# Changing an antibody Fv against an iron chaperone

Target, the iron chaperone of *Terrimonas ferruginea*: MAFTSIDAYIASCAAEHKEGLEQMRQIIRKAAPGAEEVISYAMPTFRLNDRNLIHFAANKNHIGLYPGPGVIEEFAAETTAYNGSKGSIHFPYDKALPKTLITRMVKAGIRRNEERAAKRAKK

Starting Fv, with heavy (HC) and light (LC) chains each numbered sequentially: VH: QVQLQQSGAELMKPGASVKISCKATGYDFDDHDIAWVKQRPGHGLEWIGEIRLYSGKTNYNEKFKGKATFTADTSSNTAYMQLSSLTSEDSAVYYCARDEDEIFIMEYWGQGTTLTVSS VL: DIQMTQTTSSLSASLGDRVTISCRASQDVGFLLNWYQQKPDGTVKLLIYYTSALASGVPSRFSGSGSGTDYSLTISNLEQEDIATYFCQQNEGRRVTFGGGTKLEIK

The predicted pose of the binder on its target:
């Protein structure tokens, strides 16, 4: 099913997962106050400067956070406790979200996003 | 209208090297990654690796380290893959694709370059 | 690496048929599963991403489903232009990997 909003996406999720998903949304929203909430690639997405900034998703056993591979690499030493991929970090539903770590990752994504936007504007 | 245009087919002898090009148009070349994919009959598709054009960083599948080398020329919006020490196992079609770095979707592909390595 | 298996390497079907192509991952890929179409001339295009989302310009007769380790691509009302090889691809693991492909032919 294609969702048109993060609200609709979270409403469709299993009841026991909704609180964690909303917490993730709020952490990102607070860290990125200028970003627009959309659905992109079928996932909750925050956009900034006409580019996707970060995604998150309800996976079977975890919340997936997709901050981009540059951010994953930057935080590799600090995220060894979590499973992930070259583009994602997995947060199990049964553990509290590390708010400070996620905030720092979002802000790193913002810096990279703004650097790209500034480079494009100067051209 | 994103397009990736690859160089033409190559016929090479064992032990030689070859460089395949992938010219990008229709988007800001520096903002995306280029992935390279090998297709041999009977072996399906194999991801060779990628180059991040923003930073120049490369990431290779371990199987292809020492075989493949990625470079790019941002002034011509062209990515390159060099294959060294060619053997008959390198005979394949090679694709470049634009890889969306946040979720690794290969939405745009080049037309493919056929490499034949024979004595 | 996550191994992707398409156990059916070749499939024949009639025009108008409903066809299902299966893909199995060696471990949970968390819906990070894409489908590609490779036409006989070698051109490749994205059909489905994130298990079930249709790429731009893909006809609605294509659909994807699955979870965990088991995924499928369904083509309803098979048409002549659907002659192609279909590959699944995961991007949950450290490295991108593809299934071996399923060649679809019209009988």
């Amino acid at each position: 099913m294609a969702f048109t909003s993060i609200d609709a996406y979270i409403a469709s999720c299993a009841a026991e997962h909704k609180e964690g998903l909303e917490q993730m949304r709020q952490i990102i929203r607070k860290a990125a106050p200028g970003a627009e909430e959309v659905i992109s690639y079928a996932m909750p997405t925050f956009r900034l400067n006409d580019r996707n900034l970060i995604h998150f998703a309800a996976n079977k056993n975890h919340i997936g956070l997709y901050p981009g591979p540059g951010v994953i690499e930057e935080f590799a030493a600090e995220t060894t406790a979590y499973n992930g991929s070259k583009g994602s970090i997995h947060f199990p539903y049964d553990k509290a979200l590390p708010k400070t770590l996620i905030t720092r990752m979002v802000k790193a994504g913002i810096r990279r996003n703004e650097e790209r936007a500034a480079k494009r504007a100067k051209k | 209208q994103v397009q990736l245009q690859q160089s033409g087919a190559e016929l090479m002898k064992p032990g030689a090297s070859v460089k395949i090009s992938c010219k990008a148009t229709g988007y800001d070349f520096d903002d995306h990654d280029i992935a390279w994919v090998k297709q041999r009959p009977g072996h399906g598709l194999e991801w060779i690796g990628e180059i991040r054009l923003y930073s120049g960083k490369t990431n290779y599948n371990e199987k292809f380290k020492g075989k493949a080398t990625f470079t790019a020329d941002t002034s011509s919006n062209t990515a390159y893959m060099q294959l060294s020490s060619l053997t008959s196992e390198d005979s394949a079609v090679y694709y470049c694709a634009r890889d969306e770095d946040e979720i690794f979707i290969m939405e745009y592909w080049g037309q493919g370059t056929t490499l034949t390595v024979s004595s | 690496d996550i191994q992707m298996t398409q156990t059916t390497s070749s499939l024949s079907a009639s025009l108008g048929d409903r066809v299902t192509i299966s893909c199995r991952a060696s471990q949970d890929v968390g819906f990070l599963l894409n489908w590609y179409q490779q036409k006989p001339d070698g051109t490749v295009k994205l059909l489905i991403y994130y298990t079930s989302a249709l790429a731009s310009g893909v006809p609605s007769r294509f659909s994807g489903s699955g979870s965990g380790t088991d995924y499928s691509l369904t083509i309803s009302n098979l048409e002549q232009e659907d002659i192609a090889t279909y590959f699944c691809q995961q991007n949950e693991g450290r490295r991108v990997t593809f299934g071996g492909g399923t060649k679809l032919e019209i009988k």

All structures and binding outcomes here are computed predictions, not observations.

## Trial 1: HC E102F, LC L32H

How do these changes affect the bound state?

Prediction: It is stabilised, and this becomes the working design. HC Phe102 trades glutamate's hydrogen bond to target His55 for packing against Pro69. LC His32 hydrogen-bonds to target Asn59 and Tyr66, which leucine's side chain cannot do. Either change could be responsible.

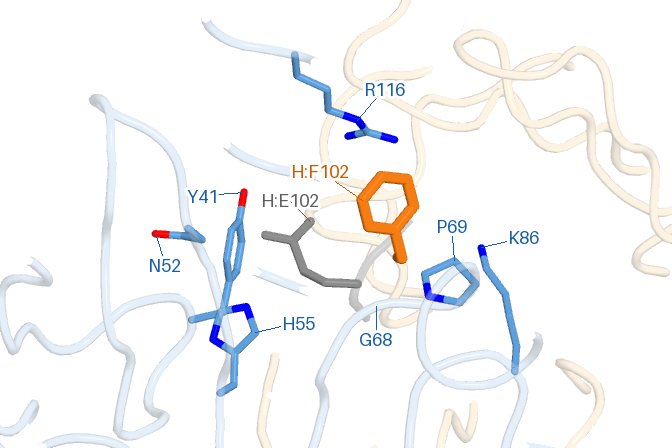
HC E102F (old side chain gray, new orange) near target His55 and Pro69 (blue). In every panel, a dashed line is a polar contact in that particular model; the text counts only contacts that most of the models share.

## Trial 2: HC D28E, HC R52Y

Does this variant bind more tightly or more loosely than the working design?

Prediction: More loosely, so it is dropped. The longer HC Glu28 pairs with target Lys123, giving up aspartate's contacts with Arg51 and Arg120. HC Tyr52 loses arginine's packing against target Pro69 and finds no lasting partner.

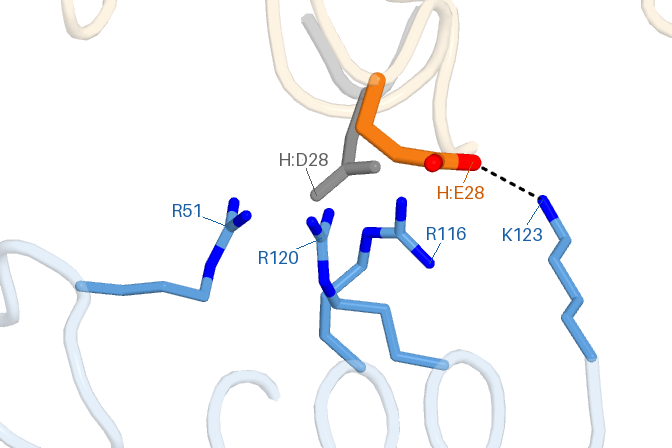
HC D28E among target Arg51, Arg120 and Lys123.

## Trial 3: HC E100L, HC F102V

Is there any binding benefit from this pair?

Prediction: None; it is a large liability and is discarded. HC Leu100 still lies against target Tyr41 but cannot hydrogen-bond to it, and HC Ile105 and Glu107 lose that tyrosine. The smaller HC Val102 meets target His55 and Tyr66 instead of Pro69.

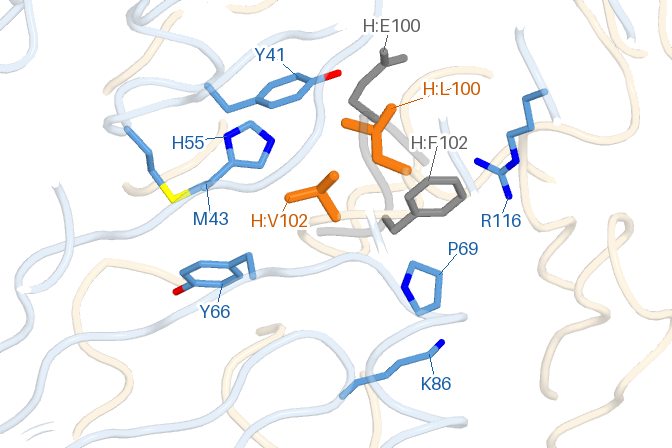
HC E100L and F102V with target Tyr41, His55, Tyr66 and Pro69.

## Trial 4: HC I103F, LC A53Y

What effect do these two aromatics have on binding?

Prediction: Neutral, so the working design stands. HC Phe103 keeps isoleucine's contacts with target Tyr41, Met43 and Tyr66 and adds His55. LC Tyr53 rests on target Ala42, which alanine only grazes. Lost hydrogen bonds to target Tyr41 and Tyr9 may offset the extra packing.

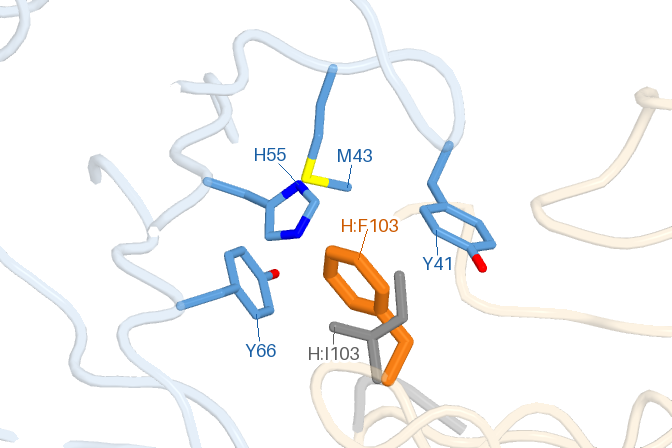
HC I103F beside target Tyr41, Met43, His55 and Tyr66.

## Trial 5: HC F102S, LC F31V

What happens to the bound state with these changes?

Prediction: It is greatly destabilised, and neither is kept. HC Ser102 still touches target Pro69, and LC Val31, like phenylalanine before it, makes only glancing contact. Elsewhere, HC Asp28 loses target Arg51 and HC Ile103 loses target Met43. The local contacts explain little, though smaller side chains probably bury less surface.

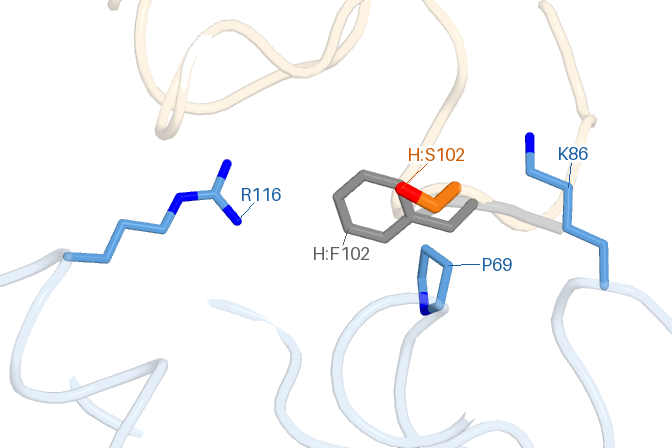
HC F102S near target Pro69.

## Trial 6: HC D99E, HC I105L

Is binding tighter or looser with this pair?

Prediction: Tighter, and both join the working design. HC Glu99 loses aspartate's salt bridge to target Lys86, while HC Leu105 preserves packing with target Tyr41. Neither explains the gain, which may be indirect: HC Phe102 now reaches target Asn52, and LC Glu92 forms a backbone hydrogen bond with target Lys86.

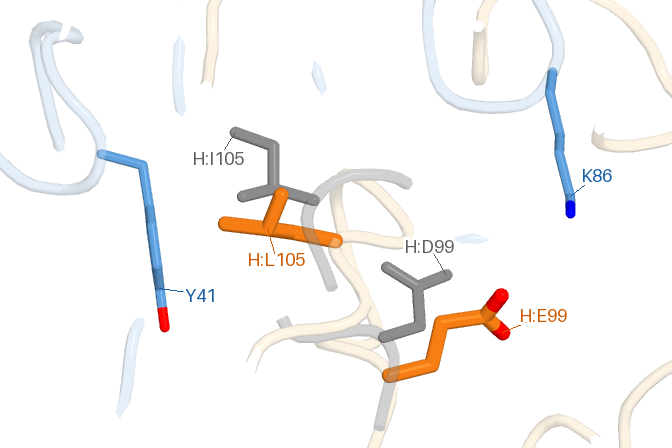
HC D99E and I105L with target Tyr41 and Lys86.

## Trial 7: HC N59M, HC E100M

Do two methionines bring any binding benefit?

Prediction: No, they are a liability and are left behind. HC Met59 loses asparagine's faint contact with target Lys86. HC Met100 stays against target Tyr41, but HC Leu105 and Glu107 let go of it. This echoes trial 3, suggesting that HC Glu100 helps arrange its loop around the tyrosine.

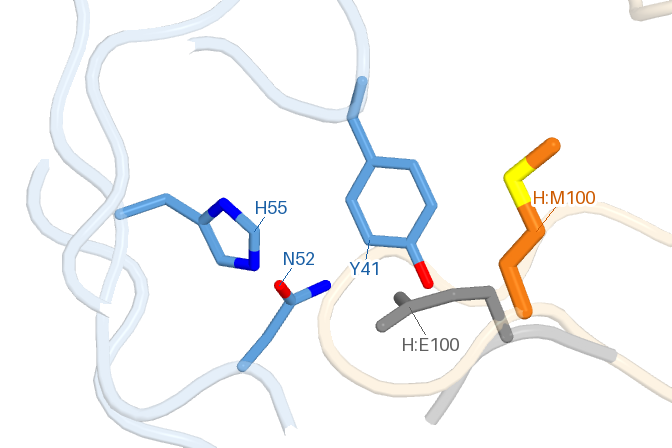
HC E100M near target Tyr41.

## Trial 8: HC F102H, LC R94L

How would you characterise this pair's effect on binding?

Prediction: Neutral, and neither is adopted. HC His102 retains phenylalanine's packing with target Leu53, His55, Pro67 and Gly68, loses Asn52, and hydrogen-bonds to the Leu53 backbone. A flat ring may matter more here than hydrophobicity. LC residue 94 only skims target Lys86 either way.

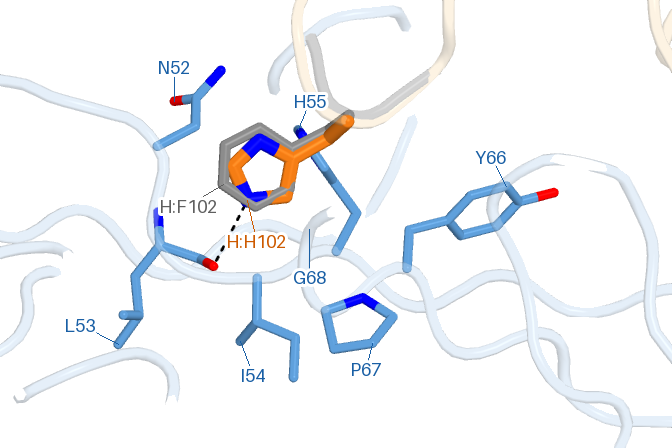
HC F102H among target Leu53, His55, Pro67 and Gly68.

## Trial 9: HC D31P, LC N91G

What is the impact of these changes on the bound state?

Prediction: It is destabilised, so both are rejected. HC Pro31 cannot replace aspartate's salt bridge to target Arg51, and LC Gly91 loses a marginal contact with target Lys86. The missing charge pair is a plausible cause, although proline and glycine also alter loop flexibility.

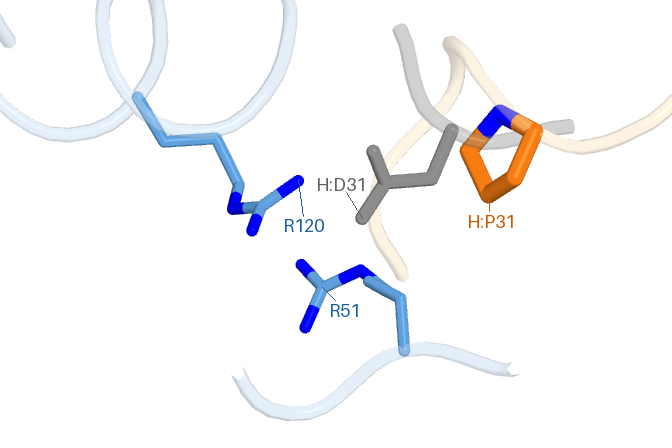
HC D31P near target Arg51 and Arg120.

## Trial 10: HC D101E, LC N91D

Does this variant hold the target more tightly or more loosely?

Prediction: Neither; it binds about as well and is set aside. HC Glu101 keeps aspartate's salt bridge to target Arg116 and also reaches Arg51. However, HC Asp28 loses that same Arg51, perhaps cancelling the gain. LC Asp91 gives up a weak touch on target Lys86.

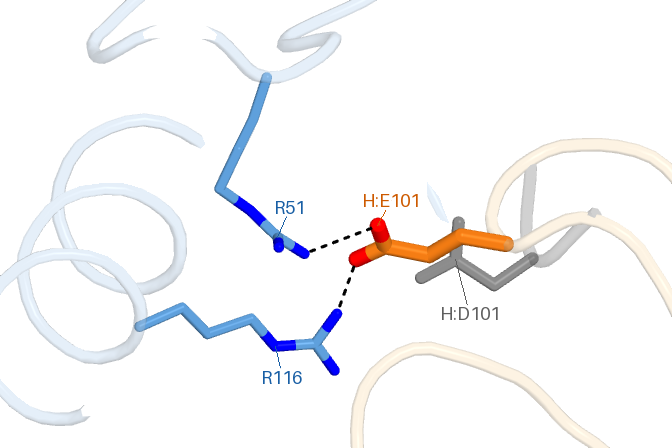
HC D101E with target Arg51 and Arg116.

## Trial 11: HC D33F, LC E92Y

Does exchanging these acids for aromatics benefit binding?

Prediction: Yes, and both enter the working design. HC Phe33 meets target Pro69, whereas aspartate has no stable partner. LC Tyr92 keeps the backbone bond to target Lys86 and adds packing with Ser85 and His90. Both rings plausibly cover underused surface, but their contributions cannot be separated.

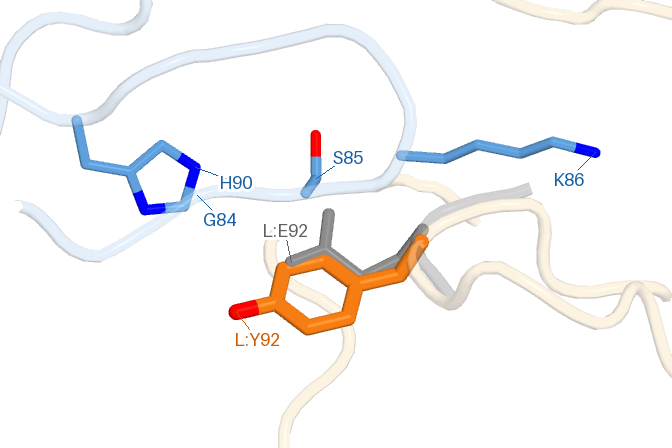
LC E92Y beside target Ser85, Lys86 and His90.

## Trial 12: LC Y92K, LC V96I

What effect does this pair have on binding?

Prediction: Neutral, leaving the working design unchanged. LC Lys92 loses target His90 but retains Ser85 and the Lys86 backbone bond. LC Ile96 presses against target Lys86, which valine scarcely reaches. Either the ring is dispensable or the new packing compensates.

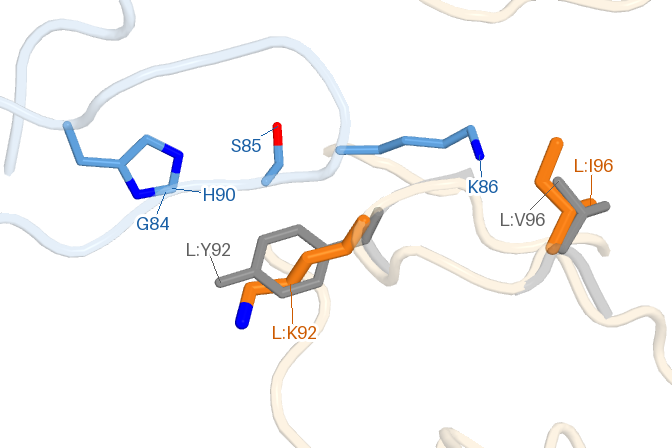
LC Y92K and V96I with target Ser85, Lys86 and His90.

## Trial 13: HC Y54L, HC D101E

How does the bound state respond to these changes?

Prediction: It is stabilised, and both are carried forward. HC Leu54 stays against target Arg116 but loses Lys119. HC Glu101 keeps the salt bridge to target Arg116 but leaves Pro69. Elsewhere, HC Arg52 and Ile103 regain target Pro69 and Met43 respectively, yet salt bridges disappear and HC Arg52 approaches the like-charged target Arg116. These mixed contacts do not clearly explain the improvement.

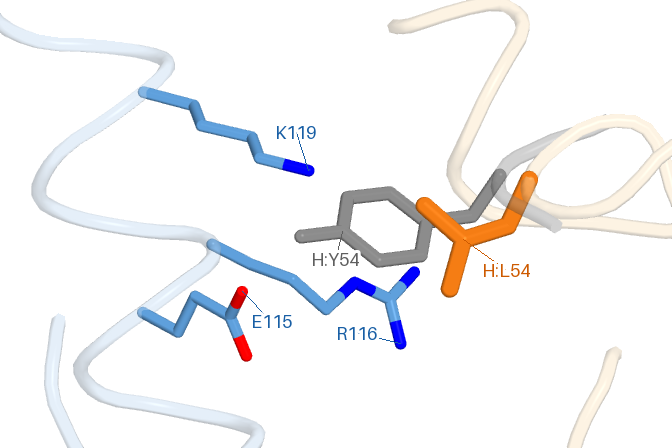
HC Y54L near target Glu115, Arg116 and Lys119.

## Trial 14: HC L54S, LC R94L

Is this variant a tighter or a looser binder?

Prediction: Neither, so the working design stays. HC Ser54 gives up leucine's packing with target Arg116, suggesting that this contact contributes little. LC Leu94 preserves arginine's hydrogen bond to target Lys86, which runs through the binder's backbone.

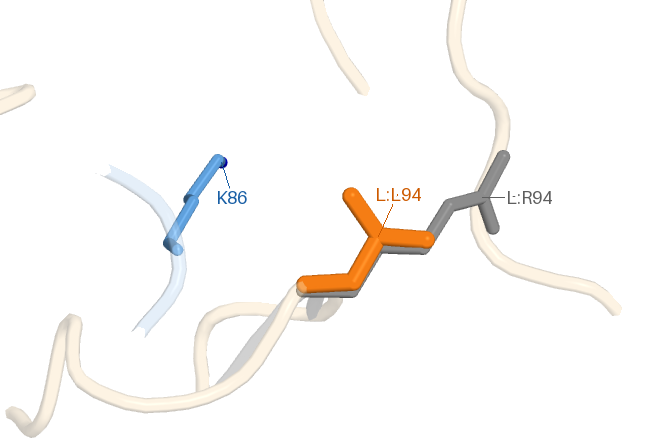
LC R94L beside target Lys86.

## Trial 15: HC F102N, HC F104I

Is there any binding benefit from replacing these phenylalanines?

Prediction: None; binding suffers severely and the pair is discarded. HC Asn102 keeps target His55 but loses Asn52, Leu53, Pro67 and Gly68. HC Ile104 holds target Lys86 but loses Gly87. The shrunken packing surface is the likely cause.

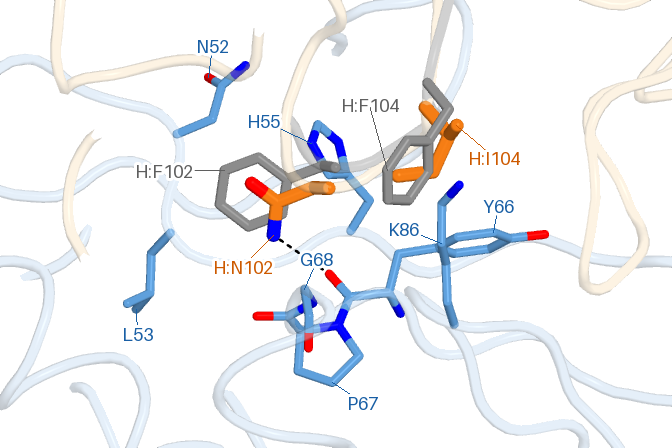
HC F102N and F104I with target Leu53, His55, Pro67 and Lys86.

## The resulting design

The best design comes from trial 13 and is predicted to bind far better than the start. It carries HC D33F, Y54L, D99E, D101E, E102F and I105L, with LC L32H and E92Y.

Final sequence: VH: QVQLQQSGAELMKPGASVKISCKATGYDFDDHFIAWVKQRPGHGLEWIGEIRLLSGKTNYNEKFKGKATFTADTSSNTAYMQLSSLTSEDSAVYYCAREEEFIFLMEYWGQGTTLTVSS VL: DIQMTQTTSSLSASLGDRVTISCRASQDVGFHLNWYQQKPDGTVKLLIYYTSALASGVPSRFSGSGSGTDYSLTISNLEQEDIATYFCQQNYGRRVTFGGGTKLEIK

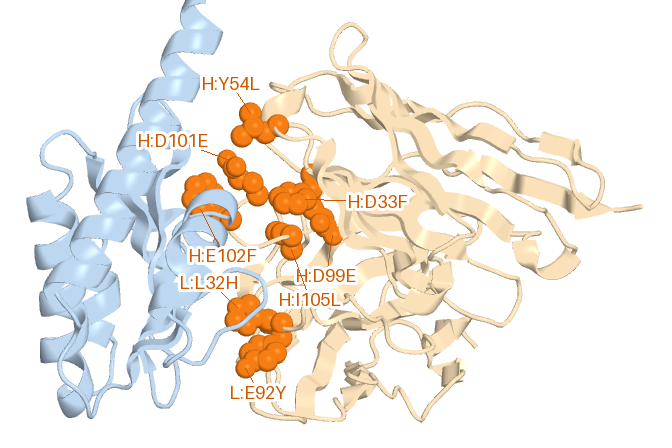
The final complex, with the target pale blue, the binder pale orange and changed side chains as orange spheres.

## What this target wants from a binder

The predictions favour an interface built on the third heavy-chain loop. HC position 102 appears to need a ring, phenylalanine or histidine, against target Leu53, His55, Pro67 and Gly68. Beside it, hydrophobic HC residues 103 to 105 cover target Tyr41, Met43, Tyr66 and Lys86, while HC Glu100 seems to support the fit around target Tyr41.

Around this core, the favoured designs offer acids at HC 28, 31 and 101 to target Arg51 and Arg116. They also place a ring at HC 33 against target Pro69, a hydrogen-bonding side chain at LC 32 by target Tyr66, and LC 92 along target Ser85 and the Lys86 backbone. HC 54 and LC 94 look tolerant of change.

The predictions argue most against small, ringless residues at HC 102, present in every large loss, though always alongside a second change. They also discourage hydrophobic replacements for HC Glu100 and changes that leave target Arg51 with fewer acidic partners.